# Editing a minibinder against an ArsR family regulator

The target is an ArsR family transcriptional regulator from Verrucomicrobiota.

Target sequence: MYAVPSSGNATPAFLFKTLADPTRLRLLNLLASGETCVCELTDTLRVVQPKVSRHLAHLKRAGLVETRREGRWMHYRWAQHGDPLVRHVLAGLREWMARDHRMNGERRRRDQVCCRTGRRRTKGISNK

Starting binder sequence: PFEGYDYDSDEDLDRLARIIARRHGRSPRPDFDHMYEALLDAGISEENAERAHDYFYERFVAQ

Predicted structure:
Amino acid sequence: MYAVPSSGNATPAFLFKTLADPTRLRLLNLLASGETCVCELTDTLRVVQPKVSRHLAHLKRAGLVETRREGRWMHYRWAQHGDPLVRHVLAGLREWMARDHRMNGERRRRDQVCCRTGRRRTKGISNK
Amino acid sequence: PFEGYDYDSDEDLDRLARIIARRHGRSPRPDFDHMYEALLDAGISEENAERAHDYFYERFVAQ
């Protein structure tokens, strides 16, 4: 019997605690089709930017997402490396999200709101 | 490194923001996406990290 420290802190309890949040599941759904910047996520979810950024930080700490800086912008995507447990959980979530009508609808809305040619044409969400 | 601040004090939060901005050496806006992570990594409670993050957004981004 061996006790080897895990570098990822990806115990099942921590992972599932992180996933037990509706907004974080919605974020994973929007990231399932590819890399996305924070502004597009806030526009689609209609959640204020600091809240979206904090949810993404929790996902990143759980090893569920990865980041890439492009100038002033941060981009997020599903983790492509790391803990096998996380990868298996993400695969299961992808299958569930593909069948869920609300998740499908939100991905379609992201496609409509996310300007294909522009990334950050205007700062933030203008809707009061 | 950040555990000594009073997260109910605007003065301390302003001081914290300046320290974080200096360490990154760039515009505060991109650094705000990383600030919350930095506070969590330093062992600051989620409640205090959220309070600081909301304060910085309202003070330096939403203006």
């Amino acid at each position: 019997m061996y006790a080897v420290p895990s570098s990822g802190n990806a115990t099942p309890a921590f992972l599932f605690k992180t996933l037990a949040d509706p907004t974080r599941l919605r974020l994973l759904n929007l990231l399932a089709s590819g890399e996305t910047c924070v502004c597009e996520l806030t526009d689609t979810l209609r959640v204020v930017q600091p809240k979206v950024s904090r949810h993404l930080a929790h996902l990143k700490r759980a090893g569920l997402v990865e980041t890439r800086r492009e100038g002033r912008w941060m981009h997020y995507r599903w983790a492509q490396h790391g803990d096998p447990l996380v990868r298996h959980v993400l695969a299961g979530l992808r299958e569930w999200m593909a069948r869920d009508h609300r998740m499908n609808g939100e991905r379609r809305r992201r496609d409509q709101v996310c300007c294909r040619t522009g990334r950050r044409r205007t700062k933030g969400i203008s809707n009061k | 490194p950040f555990e000594g601040y009073d997260y109910d004090s605007d003065e301390d939060l302003d001081r914290l923001a300046r320290i974080i901005a200096r360490r990154h050496g760039r515009s505060p806006r991109p650094d705000f996406d990383h600030m919350y992570e930095a506070l969590l990594d330093a062992g600051i409670s989620e409640e205090n990290a959220e309070r600081a993050h909301d304060y910085f957004y309202e003070r330096f981004v939403a203006q």

All structures and binding outcomes here are computed predictions, not measurements.

## Binder helices 2 and 3 and the preceding loop

Step 1. With the starting binder as the template, what does p.Leu40His + p.Asp54Asn + p.Val61Arg do across helices 2 and 3?

Result: The variant comes out far behind in the prediction. In the template, Leu40 rests against target Arg61, Asp54 forms a salt bridge with target Arg54, and Val61 has no stable partner. The variant cannot be placed reliably. Losing a nonpolar contact or a charge pair could explain this, but the edits are not separated.

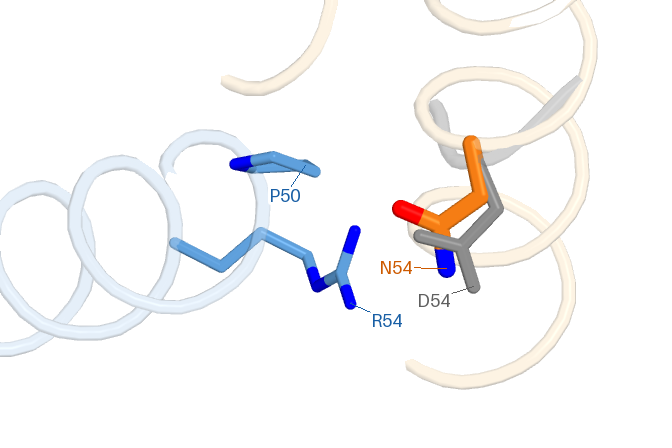
Binder edit p.Asp54Asn, with the old side chain gray, the new one orange, and target Pro50 and Arg54 blue. Only one of the repeated predictions is pictured each time, with dashes for its possible hydrogen bonds; only those that persist from model to model count as bonds in the text.

Step 2. How does the loop edit p.Ser27Glu fare?

Result: It comes out level, and the template stays. Neither serine nor glutamate holds a contact here, so the added negative charge apparently finds no partner.

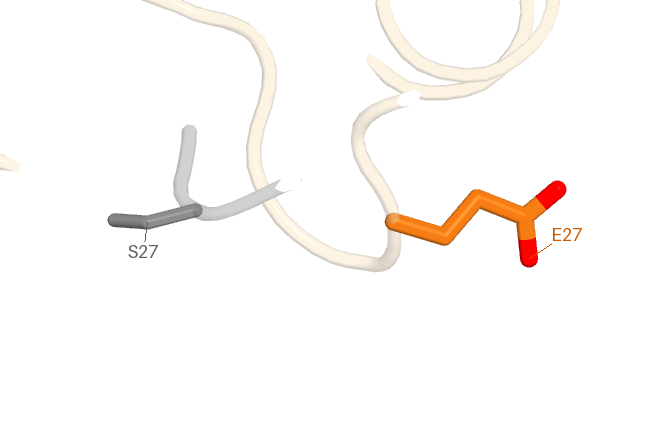
The binder's p.Ser27Glu edit, with no target residue close enough to draw.

Step 3. What follows from p.Pro30Gln + p.Asp33Asn + p.Asp41Ala, all in helix 2?

Result: By the model, binding becomes far less likely. The template's Pro30 grazes target Arg69 and Arg72, its Asp33 hydrogen-bonds to target Ser53 and lies against Met74, and its Asp41 pairs with target Arg61. No dependable arrangement emerges for the variant. Removing two acids opposite a basic surface is a plausible cause.

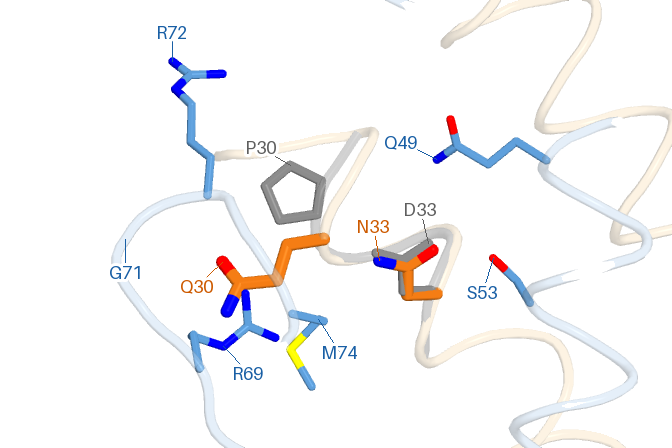
Edits p.Asp33Asn + p.Pro30Gln with target Ser53, Arg69, Arg72 and Met74.

Step 4. What does p.His34Gln do on the same helix?

Result: The prediction hardly moves, and the edit is not kept. Binder His34 hydrogen-bonds to target Arg69 and touches target Met74, while glutamine makes no lasting contact. Those histidine contacts therefore seem to contribute little.

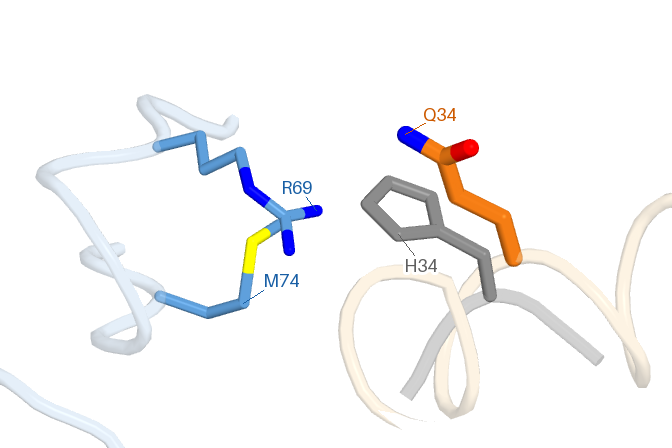
Edit p.His34Gln beside target Arg69 and Met74.

Step 5. How does p.Leu40Asp, further along helix 2, compare with the template?

Result: It falls far behind in the prediction. Binder Leu40 lies against target Arg61, whereas the aspartate variant has no convincing placement. An acid facing arginine looks attractive, but arginine also has a hydrocarbon stem, which leucine probably covers better than a short, charged side chain can.

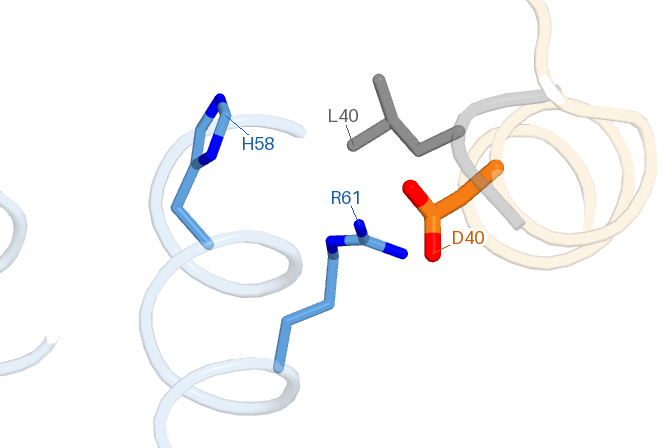
Edit p.Leu40Asp with target His58 and Arg61.

Step 6. What about p.His34Asp + p.Tyr36Asp + p.His53Gln, spanning both helices?

Result: This design is far less likely to bind, by the model. Beyond His34, it replaces Tyr36, which covers target Arg54, Ala57 and His58 and hydrogen-bonds to the last. It also replaces His53, which touches target Pro50 and Arg54 and hydrogen-bonds to that arginine. The new contacts are uncertain, though step 4 suggests that losing His34 is not itself the problem.

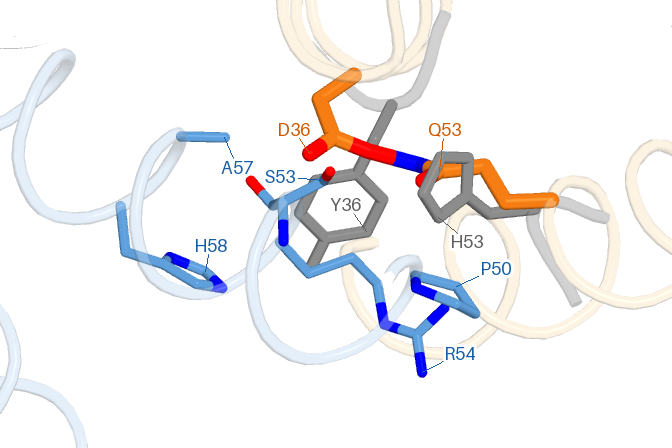
Edits p.Tyr36Asp + p.His53Gln with target Pro50, Arg54, Ala57 and His58.

Step 7. What happens with p.Tyr36His alone in helix 2?

Result: The variant lands far behind in the prediction, with no trustworthy binding geometry. Histidine is aromatic and can hydrogen-bond, but it is probably too small to reproduce tyrosine's spread over target Arg54, Ala57 and His58.

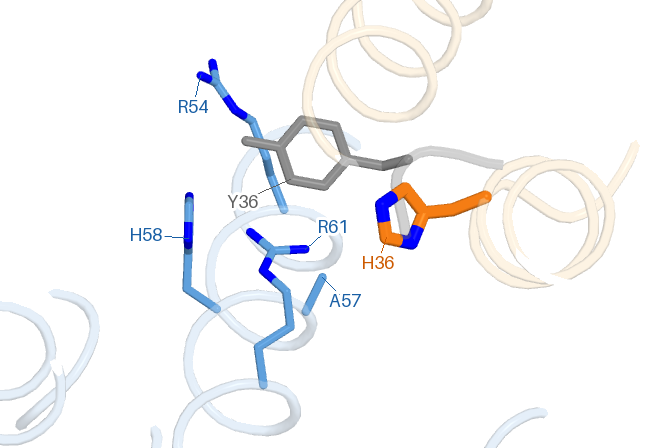
Edit p.Tyr36His among target Arg54, Ala57, His58 and Arg61.

## The patch around target Arg69 and Met74

Step 8. How does p.Glu3Ala + p.Asp33Phe + p.His34Glu, in the N-terminal loop and helix 2, fare?

Result: It comes out far ahead in the prediction and becomes the template. Binder position 3 has no stable contact before or after. Phe33 gives up aspartate's hydrogen bond to target Ser53 and settles against target Val38 and Met74, a suitable nonpolar setting. Glu34 replaces histidine's contacts with a salt bridge to target Arg69, and binder Phe32 now meets target Gln49 and Ser53. Both packing and charge pairing may help, but no single edit can take the credit.

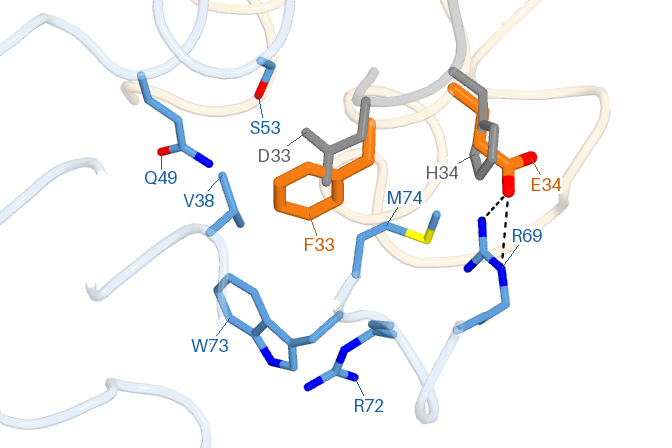
Edits p.Asp33Phe + p.His34Glu with target Val38, Ser53, Arg69 and Met74.

Step 9. What does p.Arg26Phe do in the loop before helix 2?

Result: Binding is less likely, by the model, so Arg26 stays. Neither side chain touches the target consistently, and the contacts do not explain the drop.

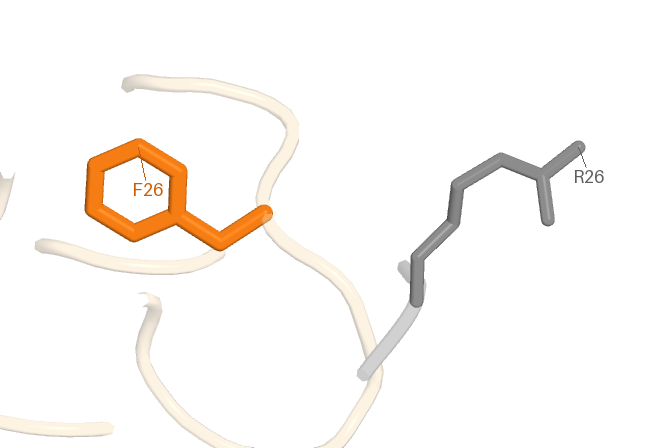
The binder's p.Arg26Phe edit, with no target residue near enough to show.

Step 10. What comes of p.Phe33Tyr + p.Glu50Phe + p.Tyr57Phe across helices 2 and 3?

Result: The prediction puts it far behind. In the template, Phe33 touches target Val38 and Met74, Glu50 lies along target Arg54, and Tyr57 rests on target Gln49 and Pro50. The variant's position is unresolved. A hydroxyl in a nonpolar patch, or the loss of an acid beside arginine, might be responsible.

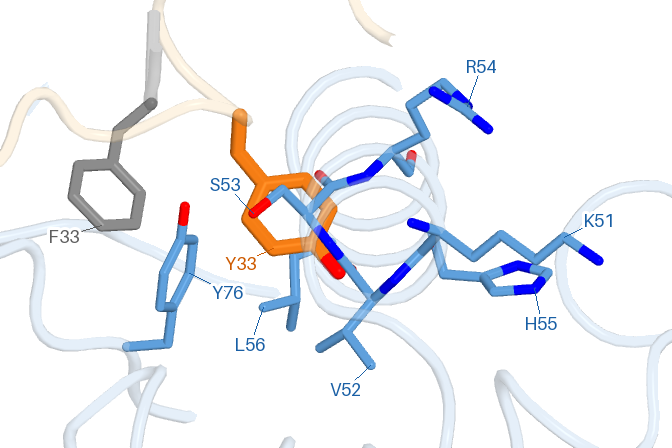
Edit p.Phe33Tyr with target residues including Ser53, Arg54 and Tyr76.

Step 11. How does p.Pro30Asp, near the start of helix 2, compare?

Result: The design is more likely to bind, by the model, and becomes the template. Proline only brushes target Arg69, whereas aspartate makes a backbone hydrogen bond with it and a salt bridge with target Arg72. The acid plausibly suits this pair of arginines.

Other contacts shift too. Binder Arg26 now leans on target Arg69 despite their like charges, and binder Phe33 reaches target Ser53. Binder Phe32 leaves target Gln49 and Ser53, and binder His53 leaves target Pro50.

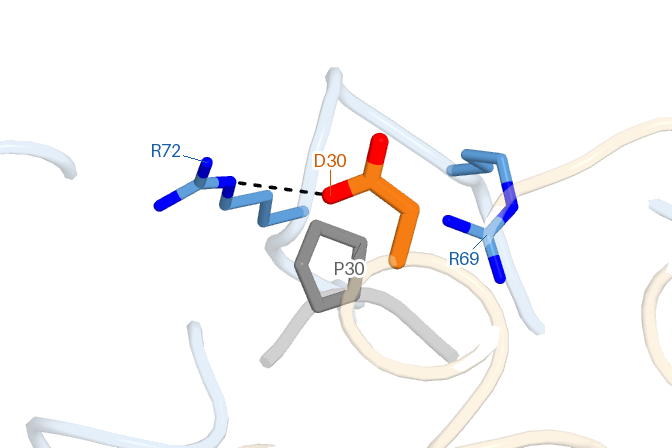
Edit p.Pro30Asp beside target Arg69 and Arg72.

Step 12. What is the effect of p.Arg26Tyr + p.Asp30Trp + p.Glu50Tyr, in the loop and both helices?

Result: The variant trails far behind in the prediction and cannot be positioned with confidence. Bulky rings replace side chains that meet target Arg69, Arg72 and Arg54. Tryptophan cannot keep the Asp30 salt bridge, so lost charge pairing, perhaps with crowding, is a reasonable explanation.

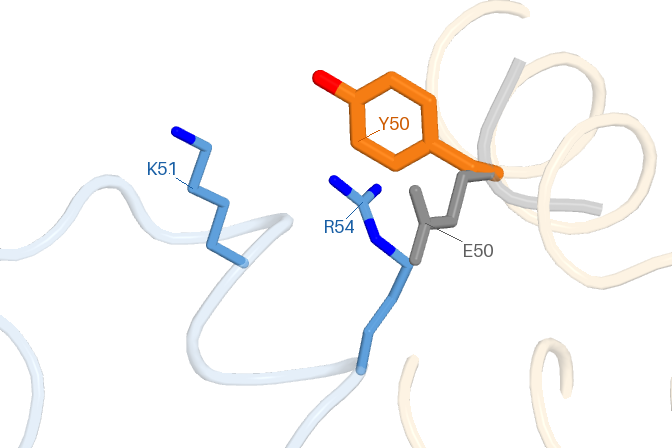
Edit p.Glu50Tyr with target Lys51 and Arg54.

Step 13. What about p.Arg26Lys + p.Arg29Pro + p.Glu37His, in the loop and helix 2?

Result: The model rates binding as far less likely. Binder Arg26 and Arg29 sit near like charges, target Arg69 and Arg72 respectively, while binder Glu37 touches target Lys60 and Arg61 and forms a salt bridge with the lysine. No reliable complex emerges after the edits. Any relief from repulsion may be outweighed by the lost bridge or by proline's constraint on the backbone.

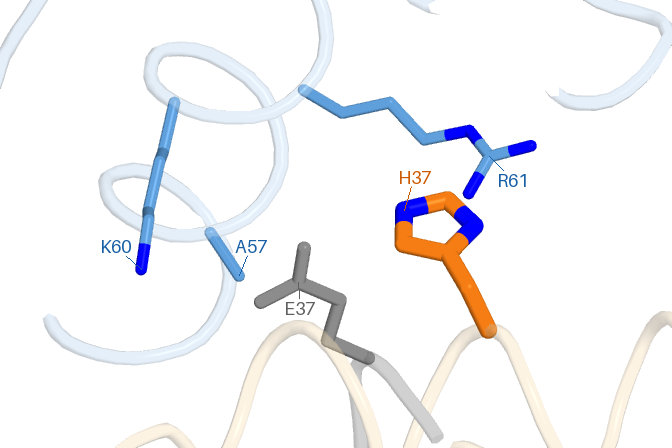
Edit p.Glu37His with target Ala57, Lys60 and Arg61.

## Target Gln49, Pro50 and the arginines

Step 14. How does p.Asp30Gln + p.Glu46Asn + p.Tyr57His fare across the two helices?

Result: It finishes far behind in the prediction. Binder Gln30 loses the salt bridge to target Arg72 and the backbone hydrogen bond to Arg69, which it now only skims. Binder position 46 grazes target His58 either way, and binder His57 keeps target Pro50 but loses Gln49. Step 11 makes the loss of Asp30 a likely contributor, and the smaller ring may add to it. Renewed contact between binder His53 and target Pro50 does not compensate.

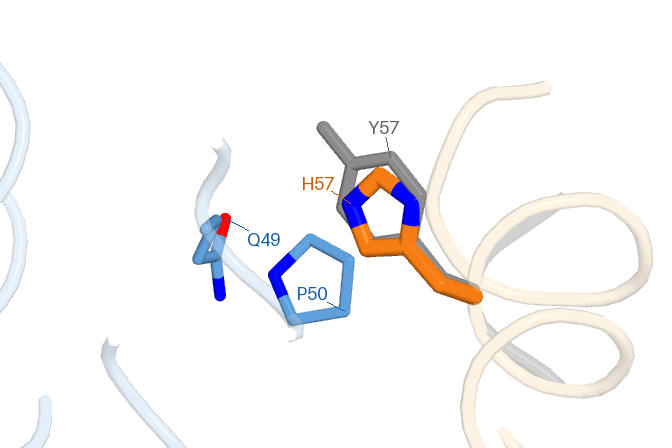
Edit p.Tyr57His beside target Gln49 and Pro50.

Step 15. What does p.Tyr57Phe do alone in helix 3?

Result: Binding is about as likely as before, by the model, and the template keeps tyrosine. Both rings lie against target Gln49 and Pro50, so the hydroxyl appears dispensable. This points toward the other edits in step 10, although the template has since changed.

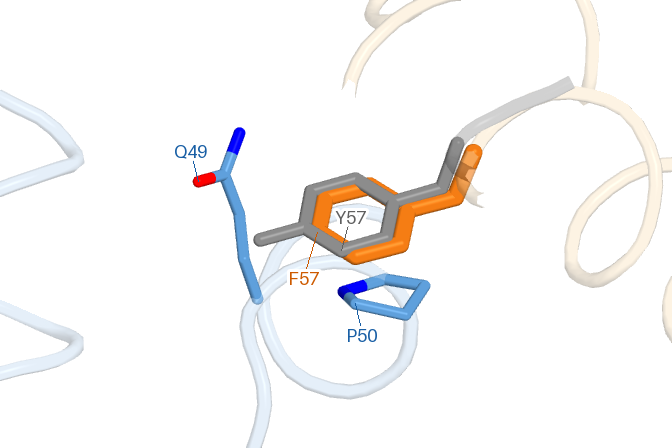
Edit p.Tyr57Phe with target Gln49 and Pro50.

Step 16. What happens when p.Phe33Asp restores a starting residue in helix 2?

Result: The two designs come out roughly even, and Phe33 stays. Its ring touches target Val38, Gln49, Ser53 and Met74. Aspartate keeps the Met74 contact and hydrogen-bonds to Gln49 and Ser53, with a backbone bond to the serine as well. Binder Phe32 and His53 also regain target Gln49 and Pro50, respectively. Polar bonding apparently substitutes for ring packing, a caution against crediting step 8 to phenylalanine alone.

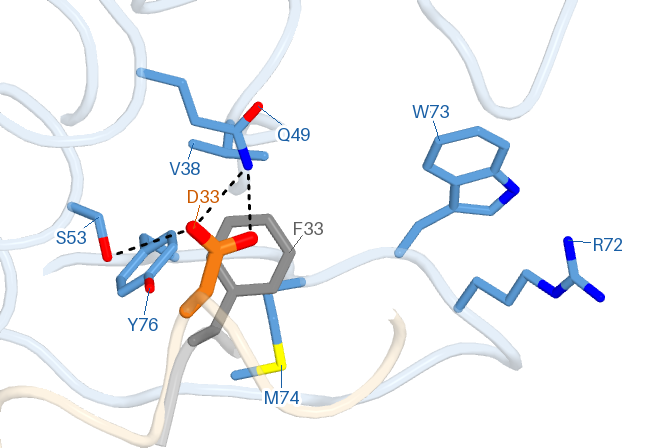
Edit p.Phe33Asp among target Val38, Gln49, Ser53 and Met74.

Step 17. What follows from p.Asp30Ala + p.Phe33Glu + p.Glu34Ser in helix 2?

Result: The prediction leaves this variant far behind. Binder Ala30 and Ser34 make only glancing contacts, giving up the salt bridges to target Arg72 and Arg69. Glu33 looks well accommodated, touching target Val38 and Met74 and hydrogen-bonding to Gln49 and Ser53. Binder Asp31 picks up a bridge to target Arg69, and binder Phe32 and His53 gain the same contacts as in step 16. These gains fall short, suggesting that it matters exactly where the acids sit.

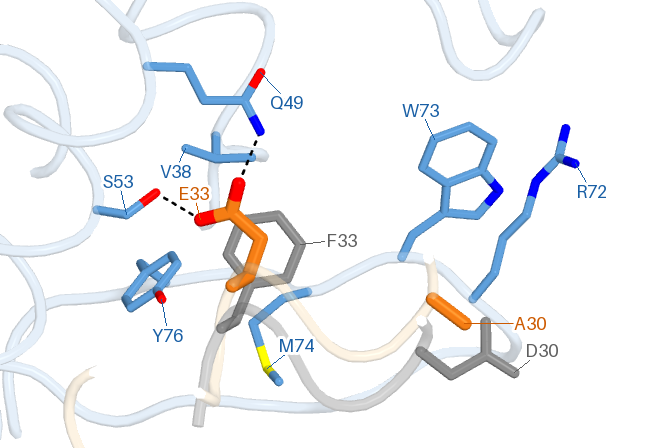
Edits p.Phe33Glu + p.Asp30Ala with target Val38, Gln49, Ser53, Arg72 and Met74.

Step 18. How does p.Glu34His + p.Asp41Ala + p.Glu50Asp, on both helices, compare?

Result: By the model, it is far less likely to bind, and its placement is uncertain. The edits remove the acids that pair with target Arg69 and Arg61 and shorten the one lying along target Arg54. Weaker charge complementarity is the probable cause, though each edit's share is unknown.

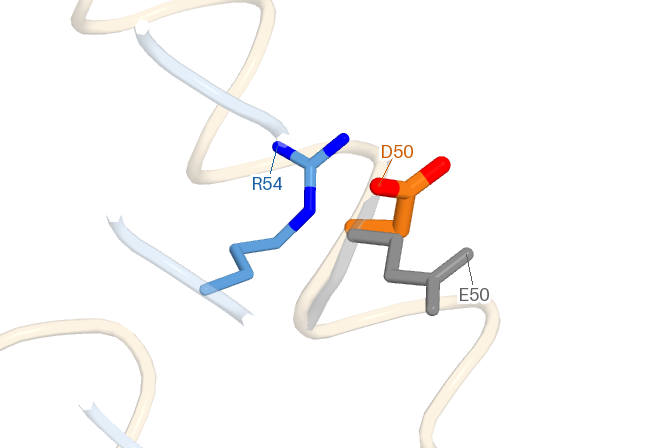
Edit p.Glu50Asp beside target Arg54.

## The whole interface

The best design is the template from step 11, which carries p.Glu3Ala + p.Pro30Asp + p.Asp33Phe + p.His34Glu and comes out far ahead of the start in the prediction.

Final sequence: PFAGYDYDSDEDLDRLARIIARRHGRSPRDDFFEMYEALLDAGISEENAERAHDYFYERFVAQ

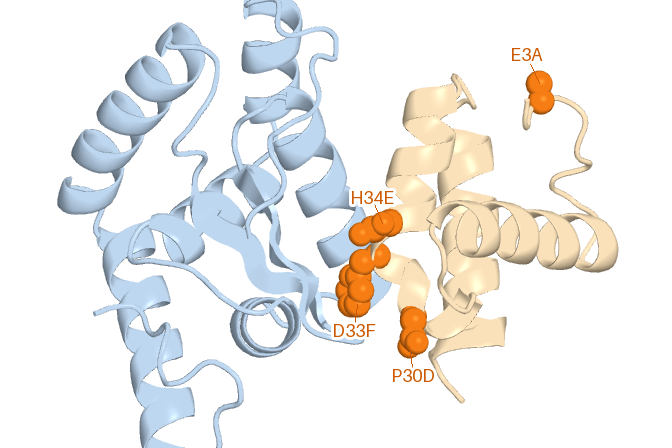
The final complex, with the target pale blue, the binder pale orange, and side chains that differ from the start as orange spheres.

The predictions favor acids placed to meet this target's basic side chains. Binder Asp30, Glu34, Glu37, Asp41 and Asp54 pair with target Arg72, Arg69, Lys60, Arg61 and Arg54, respectively, although only Asp30 is supported by a single edit. Binder Glu50 and His53 add contact with target Arg54.

For packing, the model favors binder Tyr36 across target Arg54, Ala57 and His58, and nonpolar Leu40 against target Arg61. Binder position 57 accepts tyrosine or phenylalanine over target Gln49 and Pro50, and position 33 accepts either phenylalanine's packing or aspartate's hydrogen bonds.

In the binder, the predictions argue against histidine at 36, aspartate at 40, phenylalanine at 26, and combinations that strip away the acids facing the target's arginines and lysine.